# Mutating an antibody Fv against E. coli IraM

The surface this antibody Fv covers on IraM, an anti-adapter protein from Escherichia coli, takes in the N-terminus, neighbouring loops and a patch of strands rich in isoleucine and tryptophan. The structures and binding outcomes here are all computed predictions, not measurements.

Target sequence: MKWIVIDTIIQPSCGISFSAIWGNMKMIIWYQSTIFLPPGSIFTPVKSGIILKDKEYPITIYNIAPFNKDLWSLLKSSQGCPP

Starting design: VH: EVKLEESGGGLVQPGGSMKLSCAASGFDEPLPFADWVRQSPEKGLEWVAEIISVGKTLAIHYAESVKGRFTVSRDDSKSSVYLQMNSLRAEDTGIYYCSGNNFDYWGQGTLVTVSA VL: QVVLTQSPGIMSASPGEKVTITCSASSSVYEIYWFQQKPGTSPKLWIYSTSNLASGVPARFRGSGSGTSYSLTISRMEAEDAATYYCQQLSSSKYTFGGGTKLEIK

Predicted structure:
């Protein structure tokens, strides 16, 4: 299943990224990766990570939740690590 | 109720042109993924093209068999996806489906017949 | 380009029988989609990402596999399961479908 990144937040204090994405529905993912996923990135999740531009990259997903604009605004203004 | 509806199919001569439309209704916002898939007795299901659009991001891909002859586009103000087909061949004959949201939604299809 | 070969092309099953349809890829793929199509209708997404049932799909259906070998299994055949089933690969930017398996009720 293809996913597209709508927006991404990097929290340098804990090395965790947040992305608003569209897959089968609009979602927020909390993750750690060796690569940056800018807005417009198109990828496929697989068992060992993601496929981006026909190449596999490792990714650790900590949480997935339905997209909520108030939650997203809070995450953009927050400096803390995710729960 | 969400719905995809194709239109614009019909009879056309080889070398001719035709434009298919896919109207989306009942969605809260434009789907980022749209695909054209065709079906014929000889070839079965065959993916034709994709258009992926979110904000300023646009990605378009074509099957090798239609590259250079077909153009996919979308108009979010009309909630519609289009397939412009040029230089049509007999092997382009089939039912053309519009599909959305990673193939989760399908229209009923529109028949395209390319015959002399 | 990845070629998908479905087996069998046509099969029949009695109510209550276990049914297995296979999809073989010419090279390794990351995942397979399955579609159900009844005569006069469009395809319906049936199984996505190898093993996930689409909304409204009965629990008697199962998808499995990895690499080059994938299958759709019906634990107990029902009359409403008679249809043509197609697999689809998504490992490149260009999707390919299998040739289909027509499943008939005895």
């Amino acid at each position: 299943m293809k996913w597209i990144v709508i927006d991404t937040i990097i929290q340098p204090s804990c090395g965790i990224s947040f992305s608003a994405i569209w897959g089968n529905m609009k979602m927020i993912i909390w993750y750690q990766s060796t690569i940056f996923l800018p807005p417009g990135s198109i990828f496929t999740p697989v068992k060992s990570g993601i496929i981006l531009k026909d190449k596999e990259y490792p990714i650790t997903i900590y949480n997935i939740a339905p997209f909520n604009k108030d939650l997203w605004s809070l995450l953009k203004s927050s400096q803390g690590c995710p729960p | 109720e969400v719905k995809l509806e194709e239109s614009g199919g019909g009879l056309v001569q080889p070398g001719g042109s035709m434009k298919l439309s896919c109207a989306a209704s009942g969605f809260d916002e434009p789907l980022p993924f749209a695909d054209w898939v065709r079906q014929s007795p000889e070839k079965g299901l065959e993916w034709v093209a994709e258009i992926i659009s979110v904000g300023k991001t646009l990605a378009i891909h074509y099957a090798e068999s239609v590259k250079g002859r077909f153009t996919v586009s979308r108009d979010d103000s009309k909630s519609s996806v289009y397939l412009q087909m040029n230089s049509l061949r007999a092997e382009d004959t089939g039912i053309y489906y519009c599909s959305g949201n990673n193939f989760d939604y399908w229209g009923q299809g529109t028949l395209v017949t390319v015959s002399a | 380009q990845v070629v998908l070969t479905q087996s069998p092309g046509i099969m029949s099953a009695s109510p209550g029988e276990k049914v297995t349809i296979t999809c073989s890829a010419s090279s390794s793929v990351y995942e397979i989609y399955w579609f159900q199509q009844k005569p006069g209708t469009s395809p319906k997404l049936w199984i996505y990402s190898t093993s996930n049932l689409a909304s409204g799909v009965p629990a008697r259906f199962r998808g499995s596999g990895s690499g080059t070998s994938y299958s759709l299994t019906i634990s107990r055949m029902e009359a409403e399961d008679a249809a043509t089933y197609y697999c689809q690969q998504l490992s490149s930017s260009k999707y390919t479908f299998g040739g289909g398996t027509k499943l008939e009720i005895k």

Numbering is sequential along each chain rather than following an antibody scheme, and binder residues are marked heavy or light.

In the starting model, target M1 lies among heavy N102 and light E31, Y33 and Y48. Target K2 forms a salt bridge with heavy E50 and hydrogen bonds with light Y95 and, through its backbone, heavy N102. Heavy F33 spans target K2, W3, I4 and W22. Heavy E29 and P32 also rest on target W22, with heavy E29 pairing with target K26. Farther out, heavy I52, V54 and T57 cover target I4, G40 and I42, while light Y30 meets target V46 and I51.

## Mutant 1: heavy P32→G, F33→L, E50→D and N101→H

The mutant with heavy P32→G, F33→L, E50→D and N101→H is predicted to bind far less strongly than the starting design. It has no reliable modelled pose, so any explanation rests on the old contacts.

Glycine removes the proline ring that lies against target W22, and leucine offers less surface than phenylalanine across target K2, W3, I4 and W22. Aspartate keeps the charge of heavy E50 but may fall short of target K2. Heavy N101 only grazes target W22, G23 and N24. Any of these changes could contribute.

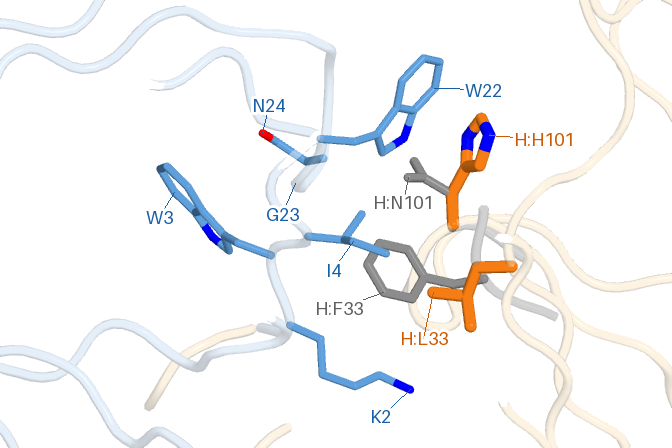
Heavy F33→L and N101→H are laid onto the earlier pose near target K2, W3, I4, W22 and N24, with old side chains gray, new ones orange and target residues blue. Here and below, any dashes link polar atoms that lie close in one sampled model; a bond that most other predictions lack is treated as absent in the text.

## Mutant 2: heavy N101→Q and N102→E

With the starting design as the baseline, heavy N101→Q plus N102→E is predicted to lower affinity sharply. Heavy N102 originally sits against target M1 and hydrogen bonds to the backbone of target K2. Glutamate is longer and, when charged, cannot donate a hydrogen bond from its side chain, so it plausibly fits this backbone site poorly. The mutant cannot be placed with confidence, however, and lengthening heavy 101 may also hurt.

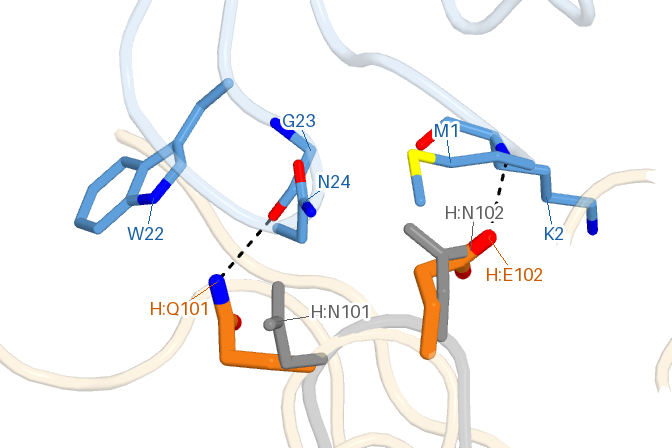
Heavy N101→Q and N102→E are shown with target M1, K2, W22, G23 and N24.

## Mutant 3: heavy I52→K and light S49→T

The predicted affinity of the heavy I52→K, light S49→T mutant comes out far behind the starting design. Heavy I52 makes a nonpolar contact with target I42, whereas light S49 merely brushes target M1. Putting a charge against an isoleucine is the likelier problem, since lysine would shed water there with little in return. Without a dependable pose, that remains an inference.

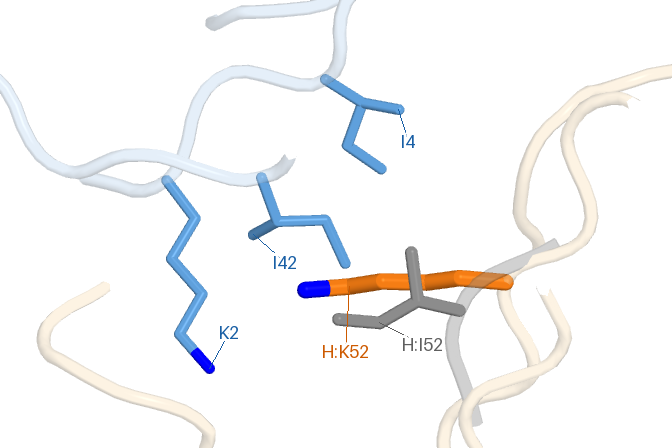
Heavy I52→K is shown with target K2, I4 and I42.

## Mutant 4: heavy S53→G and L58→R, light Y30→H and Y33→F

The mutant combining heavy S53→G and L58→R with light Y30→H and Y33→F is predicted to bind more strongly than the starting design. It becomes the best design so far, and all four mutations carry forward.

Light H30 covers target V46 and I51 as the tyrosine does. Light F33 stays against target M1 but gives up the hydrogen bond to its backbone, suggesting that the ring matters more than the hydroxyl. Neither heavy position contacts the target steadily before or after, so the contacts do not explain the gain.

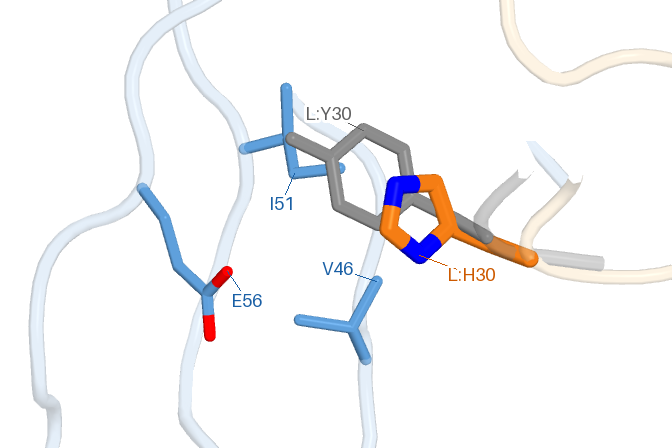
Light Y30→H is shown with target V46, I51 and E56.

## Mutant 5: heavy P30→K and P32→G

Relative to the best design so far, heavy P30→K with P32→G is expected to reduce affinity greatly. Heavy P32 now rests on target I4 and W22, while heavy P30 just skims target W22. The mutant yields no trustworthy pose. Prolines restrict the backbone, so replacing both may loosen CDR-H1 as well as remove nonpolar contact.

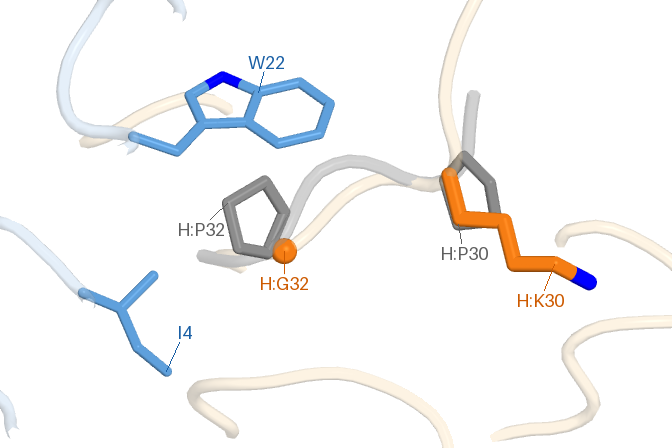
Heavy P30→K and P32→G are laid onto the earlier pose beside target I4 and W22.

## Mutant 6: heavy D104→Q and light I32→V

Set against the best design so far, the heavy D104→Q, light I32→V mutant comes out ahead in predicted affinity, and both mutations are kept.

Heavy D104 has no steady target contact, and the glutamine only lightly touches target N24. Light 32 makes no lasting contact in either form. Removing a charge or trimming a side chain might help the loops settle, but the contacts reveal little about the cause.

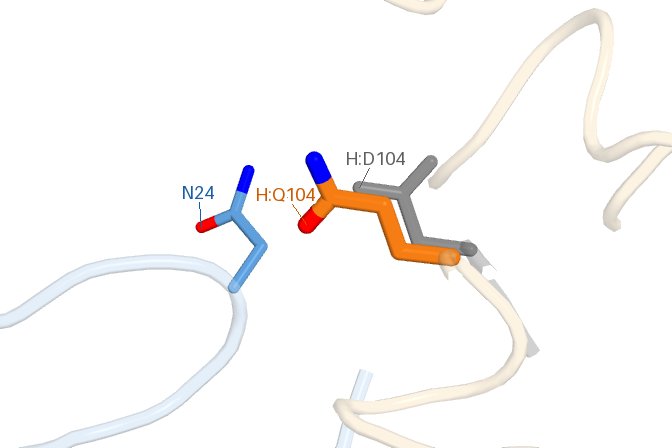
Heavy D104→Q is shown with target N24.

## Mutant 7: heavy G53→S and light F33→Y

The heavy G53→S, light F33→Y mutant, which restores two starting residues, is expected to bind much less strongly than the best design so far.

Light Y33 lies against target M1 without regaining its hydrogen bond, and heavy 53 loses a faint touch on target I4. Although heavy Q104 settles against target N24, heavy P32 comes off target I4, and heavy F33 comes off target W3 and G23. The serine may be nudging neighbouring CDR-H1, though its effect cannot be separated from the tyrosine's.

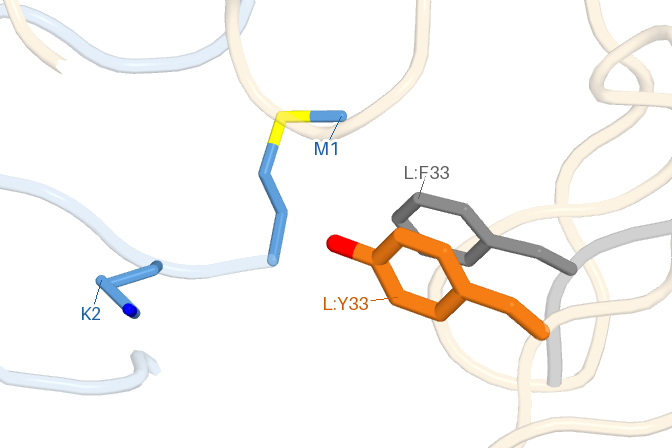
Light F33→Y is shown with target M1 and K2.

## Mutant 8: heavy N101→D and light F33→Y

With the best design so far as the baseline, heavy N101→D plus light F33→Y lowers predicted affinity by a wide margin.

By this stage heavy N101 sits against target N24 and hydrogen bonds to its backbone. Aspartate bonds to target W22 instead, perhaps because it can accept a hydrogen bond from the indole but lacks asparagine's donor group. Heavy F33 also loses target G23. Light Y33 keeps its contact with target M1 and recovers the backbone hydrogen bond, and the backbone of light S92 bonds to target D54. Gaining hydrogen bonds does not guarantee a better design.

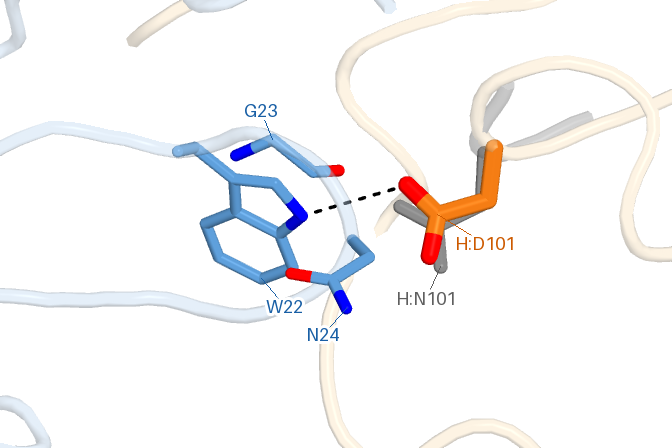
Heavy N101→D is shown with target W22, G23 and N24.

## Mutant 9: heavy F33→L and T57→I, light S49→K and S92→Y

Computed affinity with heavy F33→L and T57→I plus light S49→K and S92→Y falls far behind the best design so far. No convincing pose emerges.

Heavy F33 normally stretches over target K2, W3, I4 and G23, which makes losing its ring the leading suspect. Heavy T57, light S49 and light S92 only graze target G40, M1 and D54, respectively, though their bulkier replacements could crowd the interface.

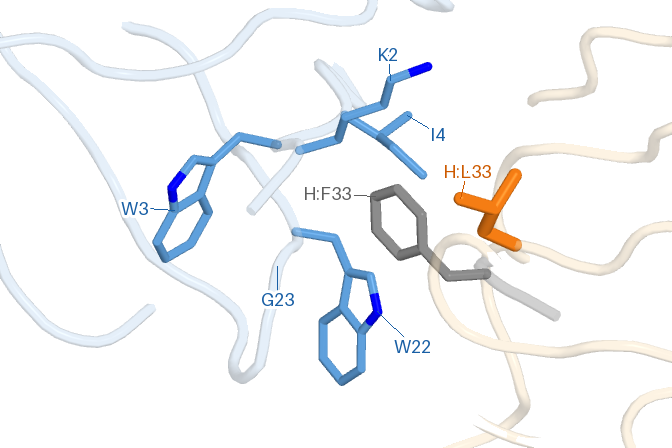
Heavy F33→L is shown with target K2, W3, I4, W22 and G23.

## Mutant 10: light F33→Y and S92→G

The light F33→Y, S92→G mutant is predicted to bind less strongly than the best design so far. Light 33 still rests on target M1, and light 92 still brushes target D54. Heavy Q104 gains a hydrogen bond to the backbone of target N24, while heavy F33 loses target G23.

That same loss appears in mutants 7 and 8, which share light F33→Y. The hydroxyl may shift how the Fv sits, but each of these mutants carries another mutation too.

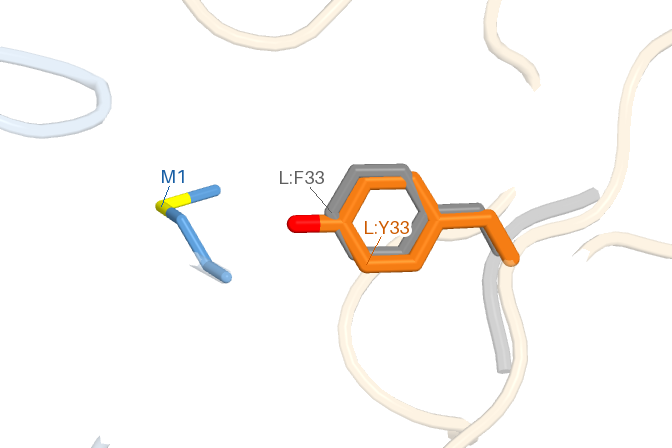
Light F33→Y is shown with target M1.

## Mutant 11: heavy N101→R and light H30→D

Compared with the best design so far, heavy N101→R with light H30→D is predicted to cut affinity steeply. Arginine is probably too long to reproduce asparagine's fit against target N24 and its backbone. Aspartate, meanwhile, puts a charge where histidine covers the nonpolar target V46 and I51. The pose is too uncertain to tell these possibilities apart.

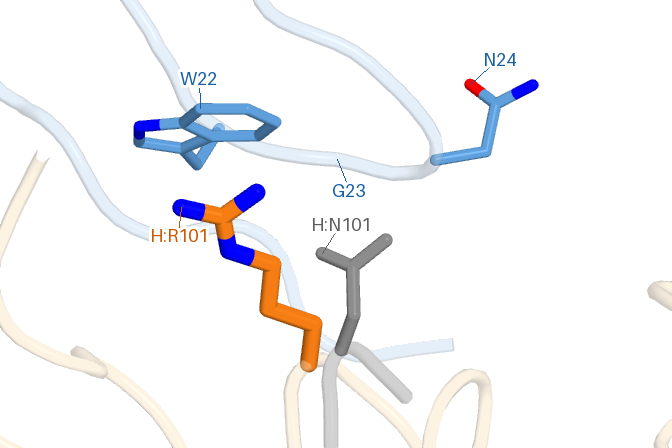
Heavy N101→R is shown with target W22, G23 and N24.

## Mutant 12: heavy A34→M and light S93→D

The modelled affinity of the heavy A34→M, light S93→D mutant comes out ahead of the best design so far, and both mutations carry forward.

Light S93 hardly reaches target K2, but aspartate forms a salt bridge with it, joining heavy E50 around the positive side chain. That is an attractive explanation for the gain. Heavy 34 has no steady target contact as either residue, yet methionine could help through internal packing, so the credit cannot be assigned to aspartate alone.

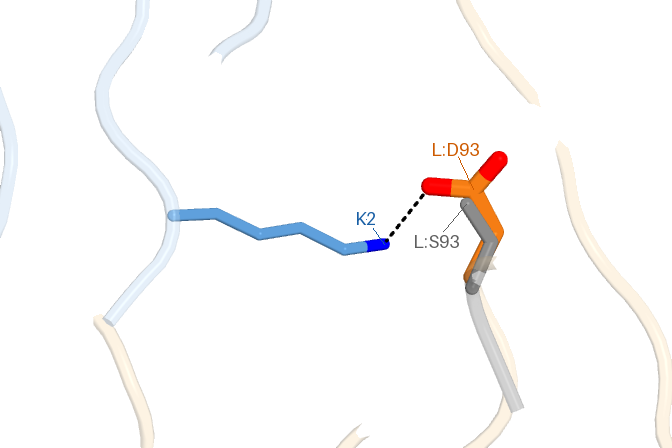
Light S93→D is shown with target K2.

## Mutant 13: heavy N101→Q, light F33→L, Y48→T and D93→T

The mutant with heavy N101→Q and light F33→L, Y48→T and D93→T is expected to bind far more weakly than the best design so far.

Heavy N101 now hydrogen bonds to target W22 and the backbone of target N24, whereas glutamine only skims this area despite having the same amide. Target M1 loses its aromatic cover, as light L33 makes no steady contact and light T48 scarcely reaches it. Light T93 gives up the salt bridge and just brushes target K2 and D54.

Elsewhere, heavy F33 gains contact with target W22, but heavy N102 loses its bond to the backbone of target G23, and light L90 comes off target K2. The penalty probably has several sources.

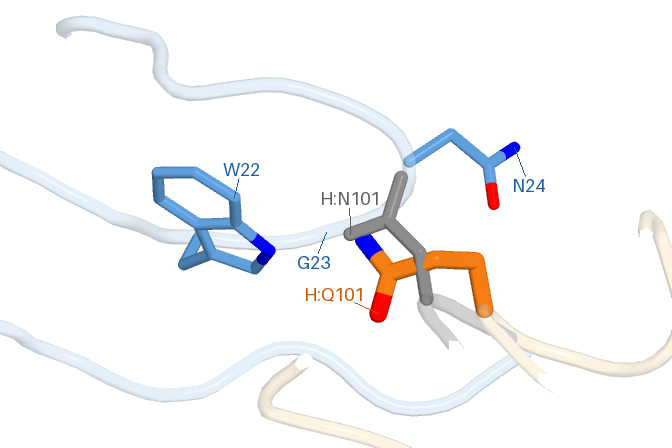
Heavy N101→Q is shown with target W22, G23 and N24.

## Mutant 14: heavy F33→P and N102→Y, light S49→G and L90→I

Taking the best design so far as the baseline, heavy F33→P and N102→Y with light S49→G and L90→I lower expected affinity drastically. The model finds no reliable placement.

Proline removes the aromatic face over target K2, W3 and I4. Tyrosine may be too bulky where heavy N102 tucks against target M1 and bonds to the backbones of target K2 and G23. The branching of light I90 could disturb leucine's contact with target K2, while light S49 has only a marginal touch on target M1 to lose.

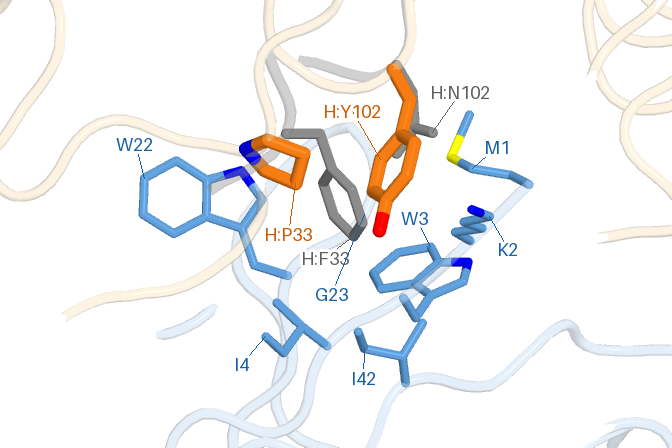
Heavy F33→P and N102→Y are laid onto the earlier pose near target M1, K2, W3, I4, W22 and G23.

## Mutant 15: heavy E50→A and N101→R, light L90→I and D93→Y

Predicted affinity with heavy E50→A and N101→R plus light L90→I and D93→Y ends up far behind the best design so far. The mutations strip target K2 of its acidic partners and reshape the leucine beside it. They also put a long cation where asparagine bonds to target W22 and N24. Either disruption could be costly, though there is no dependable pose to confirm it.

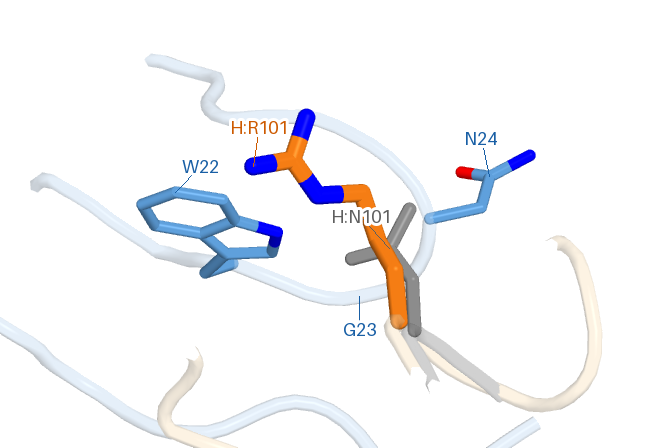
Heavy N101→R is laid onto the earlier pose beside target W22, G23 and N24.

## The final design

The best design overall is mutant 12: VH: EVKLEESGGGLVQPGGSMKLSCAASGFDEPLPFMDWVRQSPEKGLEWVAEIIGVGKTRAIHYAESVKGRFTVSRDDSKSSVYLQMNSLRAEDTGIYYCSGNNFQYWGQGTLVTVSA VL: QVVLTQSPGIMSASPGEKVTITCSASSSVHEVFWFQQKPGTSPKLWIYSTSNLASGVPARFRGSGSGTSYSLTISRMEAEDAATYYCQQLSSDKYTFGGGTKLEIK

It carries heavy A34→M, S53→G, L58→R and D104→Q, with light Y30→H, I32→V, Y33→F and S93→D. Its interface is modelled with confidence, and it is predicted to bind far more strongly than the starting design.

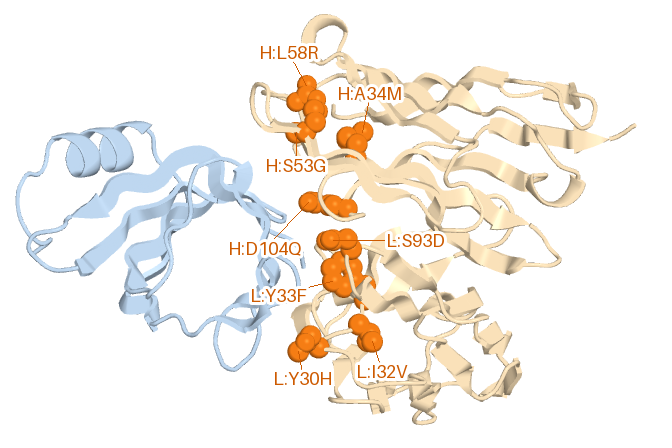
The final complex is shown with the target pale blue, the binder pale orange and side chains that differ from the start as orange spheres.

## What IraM wants from a binder

Every mutant combines mutations, so preferences at single positions are inferences.

At the target's N-terminus, the predictions favor aromatic rings against target M1, from light F33 and Y48, with light E31 bonding to its backbone. Phenylalanine looks preferable to tyrosine or leucine at light 33. Around target K2, they favor acids at heavy 50 and light 93, with light L90 alongside.

Over the strands, they favor nonpolar cover: heavy F33 across target K2, W3 and I4, heavy P32 on target I4 and W22, and heavy I52 on target I42. A ring at light 30 suits target V46 and I51. Heavy V54 covers target I4 and I6, and heavy E29 pairs with target K26, though neither is varied here.

In CDR-H3, they favor short, neutral amides, with heavy N101 and N102 hydrogen bonding to the target backbone. Every mutant replacing either asparagine is predicted to bind much more weakly.

The predictions argue against lengthening or charging those asparagines, shrinking the central aromatics, swapping heavy P32 for glycine, placing charges on the nonpolar patches, and removing the acids around target K2.